# Nanobody design against YoeB

The target is the putative mRNA interferase YoeB from Cytophagales, possibly one domain of the full protein.

Target sequence: MKSQRSVKRDITFSLKALGDLQSWMTENPKIAQKIAEFAEECARTPFDGKGKPEPLKHGIYKTYWSRRLETGHRFIYKVDDSAVYIASCKGHYDDK

Starting nanobody, numbered sequentially like the target: QVQLQESGGGLVQAGGSLRLSCAASGRTSGIYIMGWFRQAPGKEREFVTAIIRIIDFTNYADSVKGRFTISRDNAKNTAYLQMNSLKPEDTAVYYCAGFASNPDDDSGVTAYWGQGTQVTVSS

Folding the sequences together gives this model.
Amino acid sequence: MKSQRSVKRDITFSLKALGDLQSWMTENPKIAQKIAEFAEECARTPFDGKGKPEPLKHGIYKTYWSRRLETGHRFIYKVDDSAVYIASCKGHYDDK
Amino acid sequence: QVQLQESGGGLVQAGGSLRLSCAASGRTSGIYIMGWFRQAPGKEREFVTAIIRIIDFTNYADSVKGRFTISRDNAKNTAYLQMNSLKPEDTAVYYCAGFASNPDDDSGVTAYWGQGTQVTVSS
Repeated sequence: MKSQRSVKRDITFSLKALGDLQSWMTENPKIAQKIAEFAEECARTPFDGKGKPEPLKHGIYKTYWSRRLETGHRFIYKVDDSAVYIASCKGHYDDK
Repeated sequence: QVQLQESGGGLVQAGGSLRLSCAASGRTSGIYIMGWFRQAPGKEREFVTAIIRIIDFTNYADSVKGRFTISRDNAKNTAYLQMNSLKPEDTAVYYCAGFASNPDDDSGVTAYWGQGTQVTVSS
């Protein structure tokens, strides 16, 4: 198997994640830029890259992954062979 | 290392239309977000609209929804703003913005701005 997919996965945002992204585009477009970059990177290399990707082990996002956007804000996602599913990109969810 | 050049501004009567262009040049590969901001005299620069290339997602300020449309041509690294049903309240200098992640900084993003183009809507 190749070290990573040569064809990118689809990118899917939940309604919450789209609302978060919409808010960032108005309030701080630099954070919206990070979200877009993380989404594209996750489509190819979901578990390695920018933002210190970490698996989540507890709570409502158990089995999801997290990347850091800014202090107090995380990019929360899961992935399968078909797509990256972005659940949230605003706020911090404690994984303890 | 990114330059943005706006064009298409001018004087138009209320109810009219204009199309603005913003051409990006230089190191454009990291730009996912392009958008338009505007500044009327005596006011702060305000968000108008932006587009994300990877999912073709757009966001509009409430004051321009239904009248303005942003699009982009990724091959030309150019964003467009179609402005219809223009009102005197739309009079402003319109700035193109592009946002790019710094190549050597995991957390850094740089905002690049064009020089601005004047849009004047007369009644």

All structures and binding effects here are computed, not measured.

## The CDR3 and CDR2 contacts

What does A111D do in the binder's CDR3?

Result: Predicted affinity rises, and D111 is carried forward. Alanine only grazes target K30, whereas aspartate rests against it and forms a salt bridge. Pairing opposite charges probably explains the gain, although binder N102 also picks up a backbone hydrogen bond to target K50.

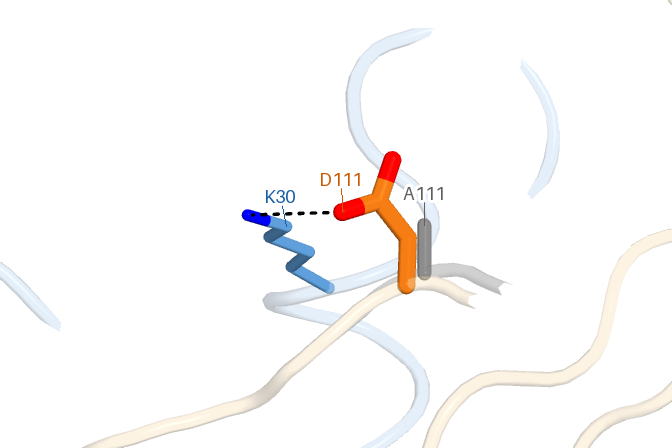
A111D beside target K30, with the old side chain gray, the new one orange and target residues blue. Here and below, any dashes link polar atoms that lie close in one sampled model; the text follows the consensus of the predictions, so the two can differ.

How does I52V in CDR2 fare?

Result: It outperforms the best design so far in silico and is kept. Isoleucine touches target L21 and M25, while valine, one carbon smaller, reaches only M25. The contacts do not explain the improvement.

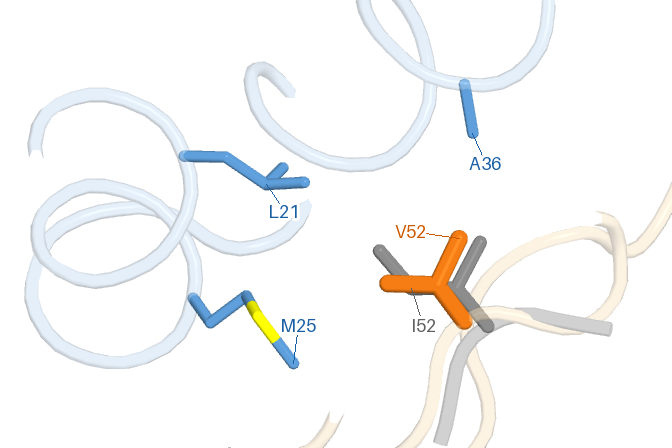
I52V with target L21, M25 and A36.

What follows from D106G in CDR3?

Result: The replacement is predicted to be neutral and is not kept. Aspartate lies against target K50 and hydrogen-bonds to the backbone of target G51. Glycine hardly meets K50, and binder N102 loses its bond to that lysine, so these loop contacts seem to contribute little.

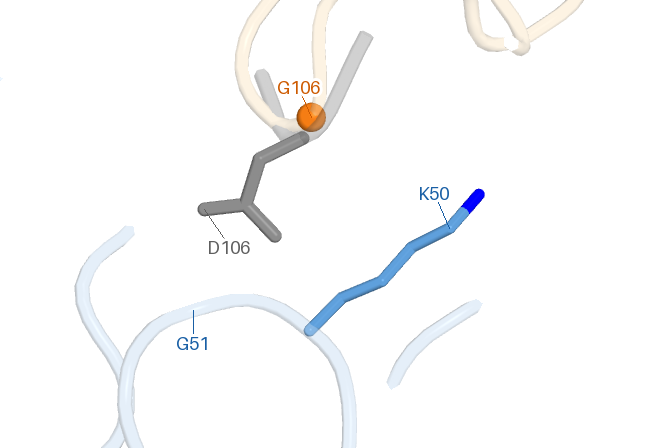
D106G with target K50 and G51.

## CDR1 and the other loops along the target helices

What is the effect of I31V in CDR1?

Result: Predicted affinity holds steady, and I31 stays. Both side chains merely brush target Q33, so trimming a carbon probably removes little from the interface.

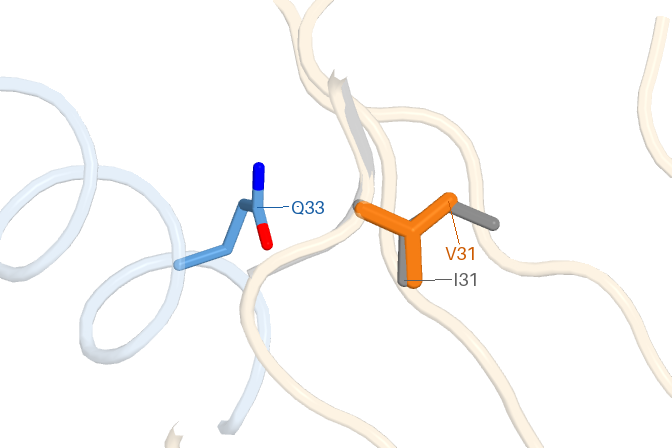
I31V near target Q33.

What happens with Y32N and I33V in CDR1, plus A100G in CDR3?

Result: The design performs about as well in silico as the best design so far and is set aside. Binder N32 retains tyrosine's hydrogen bonds to target Q33 and E40, but its packing shrinks to target A36 alone. Binder V33 keeps isoleucine's contacts, and position 100 remains peripheral. Elsewhere, binder R53 gains a salt bridge to target E40 while CDR3 loses contacts with target K50. Gains and losses may cancel.

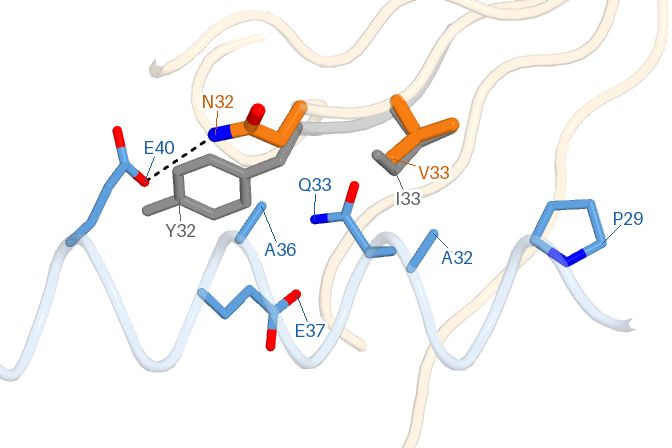
Y32N and I33V with target A32, Q33, A36, E37 and E40.

How do Y32F in CDR1, A50Q and F57Y in CDR2 act together?

Result: Predicted affinity falls sharply, and none is kept. Lacking the hydroxyl, binder F32 loses the hydrogen bond to target E40. Binder Q50 reaches target M25, which alanine scarcely touches, and bonds to its backbone. Binder Y57 gains a hydrogen bond to target Q22 but loses target L21. Polar groups may suit this largely hydrophobic patch poorly, though no single replacement can be blamed.

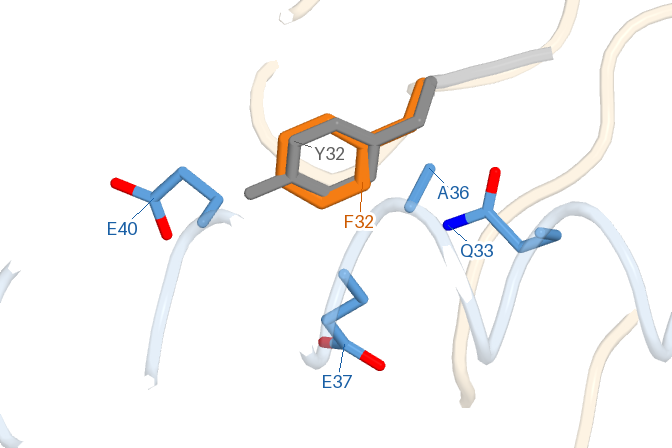
Y32F with target Q33, A36, E37 and E40.

What does S107E in CDR3 change?

Result: It is computed to be neutral and is not adopted here. Serine makes a backbone hydrogen bond to target K34. Glutamate only skims that lysine and forms no salt bridge, a reminder that nearby opposite charges need not pair.

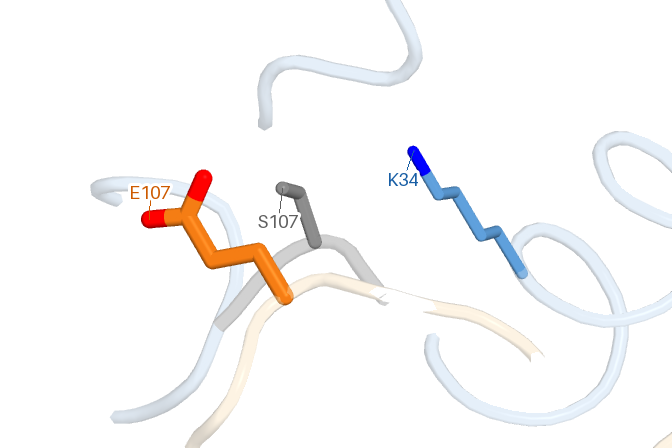
S107E near target K34.

What comes of I33S in CDR1?

Result: This design underperforms in silico, so isoleucine stays. Serine preserves the backbone hydrogen bond and packing with target Q33 but no longer reaches target A32. A small polar side chain probably covers too little of this helix surface.

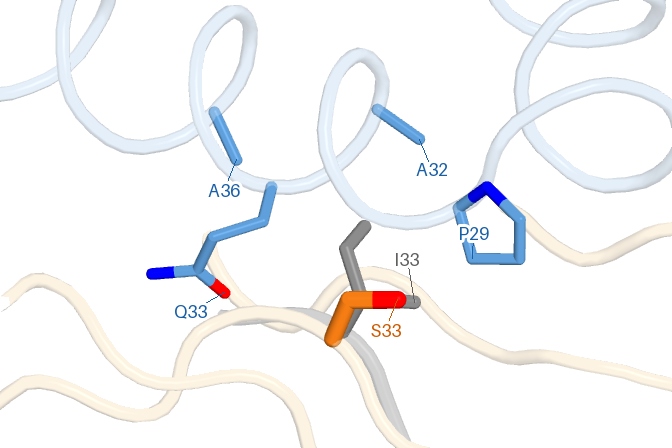
I33S with target P29, A32, Q33 and A36.

What about G30S, N59G and D111L, one in each CDR?

Result: The combination is predicted to be strongly deleterious and is dropped. None of the new residues holds a steady contact. Gone are the backbone bond from binder G30 to target Q33, the hydrogen bonds from binder N59 to target Q22 and T26, and the salt bridge from binder D111 to target K30. Losing the salt bridge plausibly matters, but its share cannot be separated.

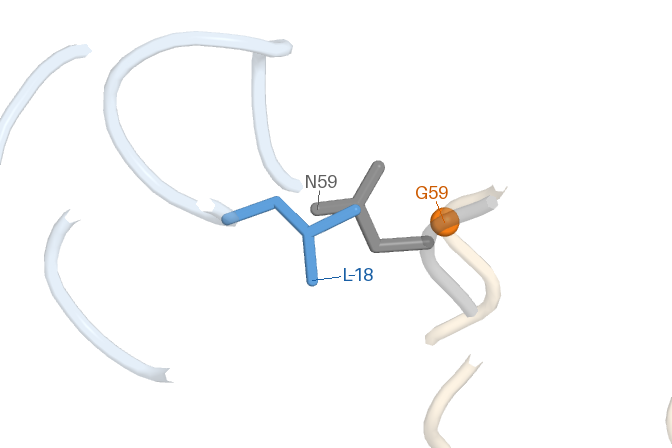
N59G near target L18, with the old binder laid onto the new pose.

How do F99V, D106W and V109Q fare in CDR3?

Result: They are computed to be highly unfavorable together, and none is retained. Binder V99 keeps phenylalanine's packing partners but loses the backbone bond to target Q33. Binder Q109 loses valine's contact with Q33 and its backbone bond to target K30. Tryptophan at 106 spreads over target F38, K50 and G51, yet that extra loop contact apparently cannot offset the losses along the helix.

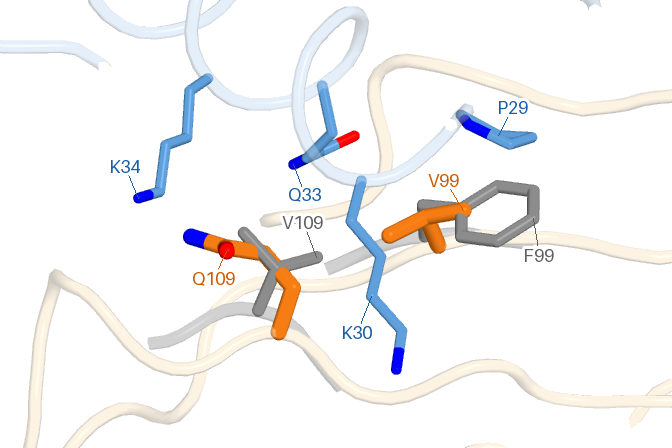
F99V and V109Q with target P29, K30, Q33 and K34.

What do I33L in CDR1, S101P and S107E in CDR3 do together?

Result: Predicted affinity rises, and all three are carried forward. Leucine trades target A32 for target M25 and P29 while still holding Q33. Proline gives up serine's hydrogen bonds to target Q33 and E37 and packs against E37 instead. This time binder E107 keeps the backbone bond to target K34.

Leucine's new hydrophobic contacts may help, as may proline's stiffening of the loop. S107E alone is neutral in silico, but the other two are not tested separately, so the credit belongs to the combination.

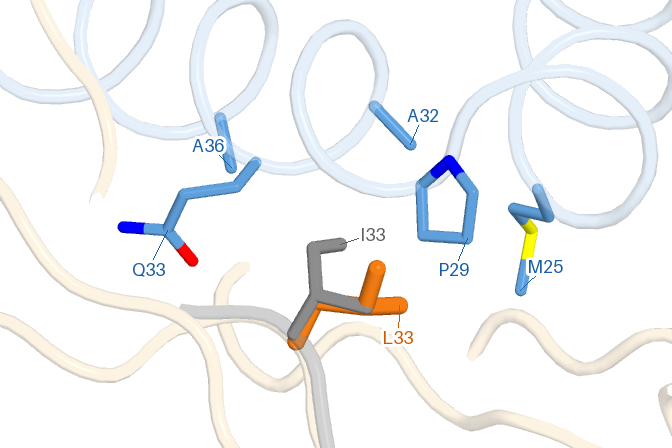
I33L with target M25, P29, A32, Q33 and A36.

What is the effect of G30T in CDR1?

Result: The replacement is predicted to be neutral, and glycine stays. Both residues bond to target Q33 through the backbone, which may be why adding this side chain matters little.

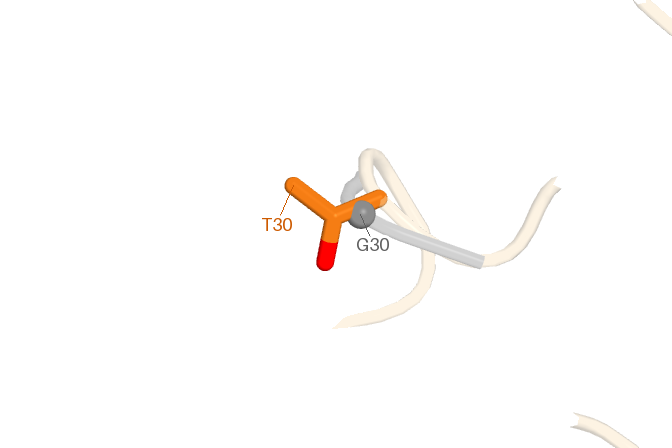
G30T, with no target residue close enough to be drawn.

What follows from G30P and Y32F in CDR1, with N59V in CDR2?

Result: The set is computed to be unfavorable and is discarded. Proline loses glycine's backbone bond to target Q33, while binder F32 matches tyrosine's contacts. Binder V59 still packs against target Q22 and M25 but cannot make asparagine's hydrogen bond to the Q22 backbone. The missing bonds are plausible causes, though neither is isolated.

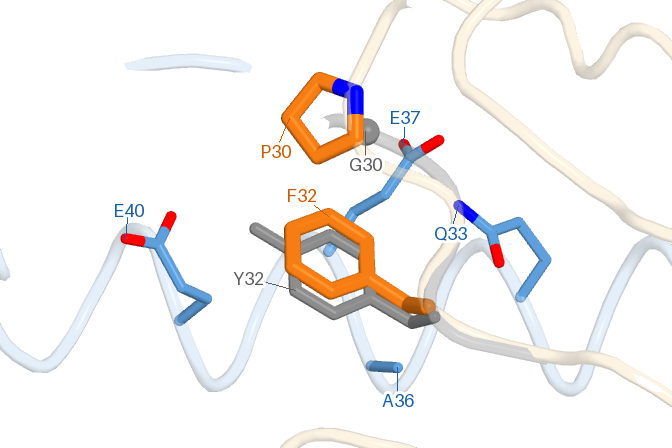
Y32F and G30P with target Q33, A36, E37 and E40.

How does a design with G30M in CDR1, V52S and F57W in CDR2 compare?

Result: It underperforms the best design so far by a wide margin in silico and is not kept. Methionine preserves the backbone bond to target Q33. Serine loses valine's contact with target M25, and tryptophan keeps target L21 and M25 but loses L18 and Q22. Binder N59 also lets go of the Q22 backbone. Disrupted CDR2 packing is a likely explanation.

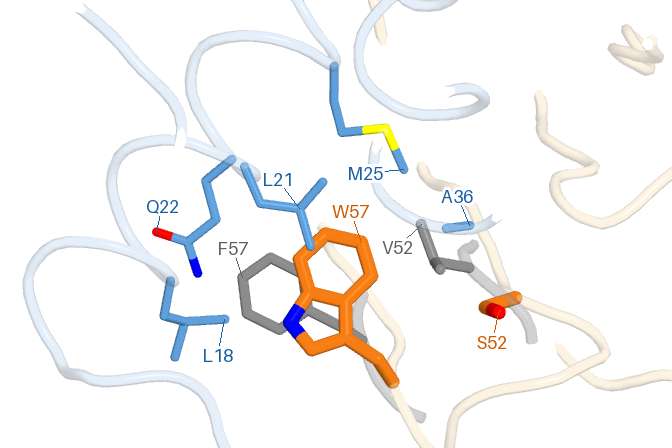
F57W and V52S with target L18, L21, Q22 and M25.

## The surface around target Q33

What does F99T do in CDR3?

Result: Predicted affinity falls steeply, so F99 stays. The phenylalanine lies across target P29, K30 and Q33. Threonine still touches P29 and hydrogen-bonds to Q33, but leaves K30. Binder D111 also loses its salt bridge to K30, and binder L33 its packing on Q33. The large ring probably both covers this surface and supports neighboring contacts.

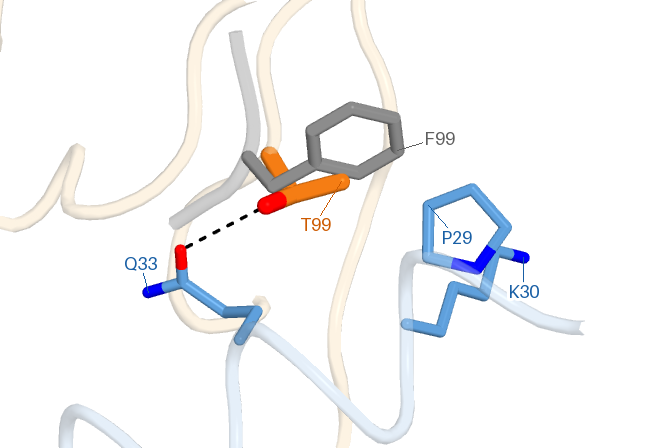
F99T with target P29, K30 and Q33.

What happens with L33F in CDR1?

Result: Predicted affinity is essentially unchanged, and leucine is retained. Phenylalanine keeps target M25, P29 and Q33 and adds A32. The site appears to accept a larger hydrophobic group without rewarding it.

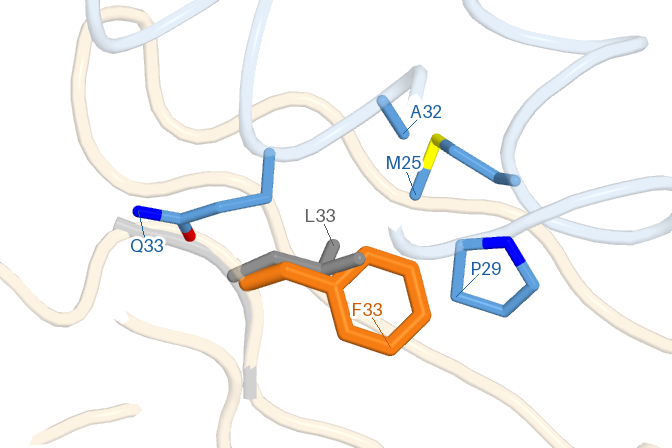
L33F with target M25, P29, A32 and Q33.

How does I31K in CDR1 fare?

Result: It is predicted to be deleterious and is not adopted. Where isoleucine hardly touches the target, lysine forms a salt bridge with target E40. However, binder G30, Y32 and F99 all lose their backbone bonds to target Q33. Reaching E40 may shift the loops at a cost greater than the salt bridge repays.

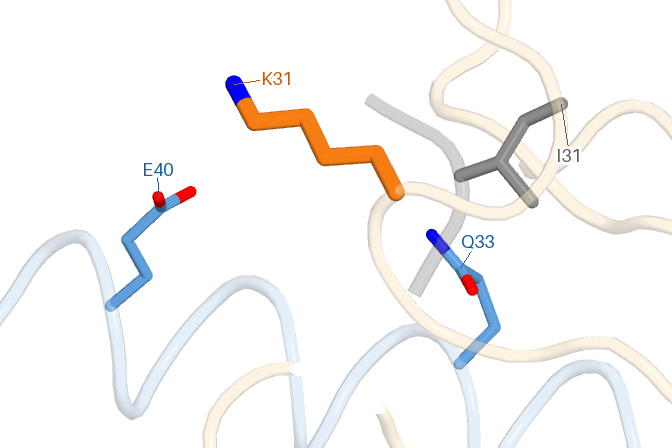
I31K with target Q33 and E40.

What does A100T change in CDR3?

Result: It is computed to be neutral, and alanine stays. Either residue only grazes target Q33 and E37, so the added hydroxyl and methyl groups seem to find little to engage.

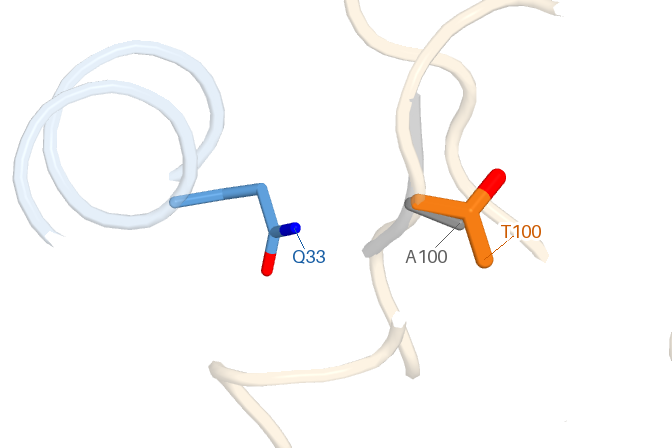
A100T near target Q33.

## The whole interface

The best design overall carries I33L, I52V, S101P, S107E and A111D. It far outperforms the starting nanobody in silico, and its interface is predicted with confidence.

Final sequence: QVQLQESGGGLVQAGGSLRLSCAASGRTSGIYLMGWFRQAPGKEREFVTAIVRIIDFTNYADSVKGRFTISRDNAKNTAYLQMNSLKPEDTAVYYCAGFAPNPDDDEGVTDYWGQGTQVTVSS

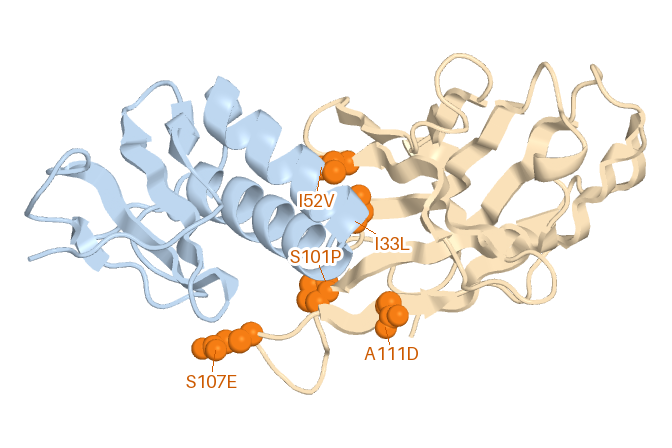
The final complex, with the target pale blue, the binder pale orange and side chains that differ from the start as orange spheres.

The predictions favor a binder that covers the target's helical surface from L18 to E40 and preserves backbone hydrogen bonds to target Q33, made here by binder G30, Y32, L33 and F99. Around target P29 and K30, they favor a large aromatic at binder position 99 and an aspartate at 111 to pair with the lysine. Binder position 33 suits a hydrophobic side chain, with leucine and phenylalanine computed to be about equal.

At the patch formed by target L18, L21, Q22 and M25, the predictions favor a compact valine at binder position 52. They also support keeping binder F57, N59 and V109 and adopting P101, although these positions change only in combinations. Binder positions 30, 100, 106 and 107 each tolerate a replacement without predicted gain.

The changes to avoid, according to the predictions, are small polar residues at binder positions 33 and 99, and new charge pairs, such as binder K31 with target E40, that come at the expense of the backbone bonds to target Q33.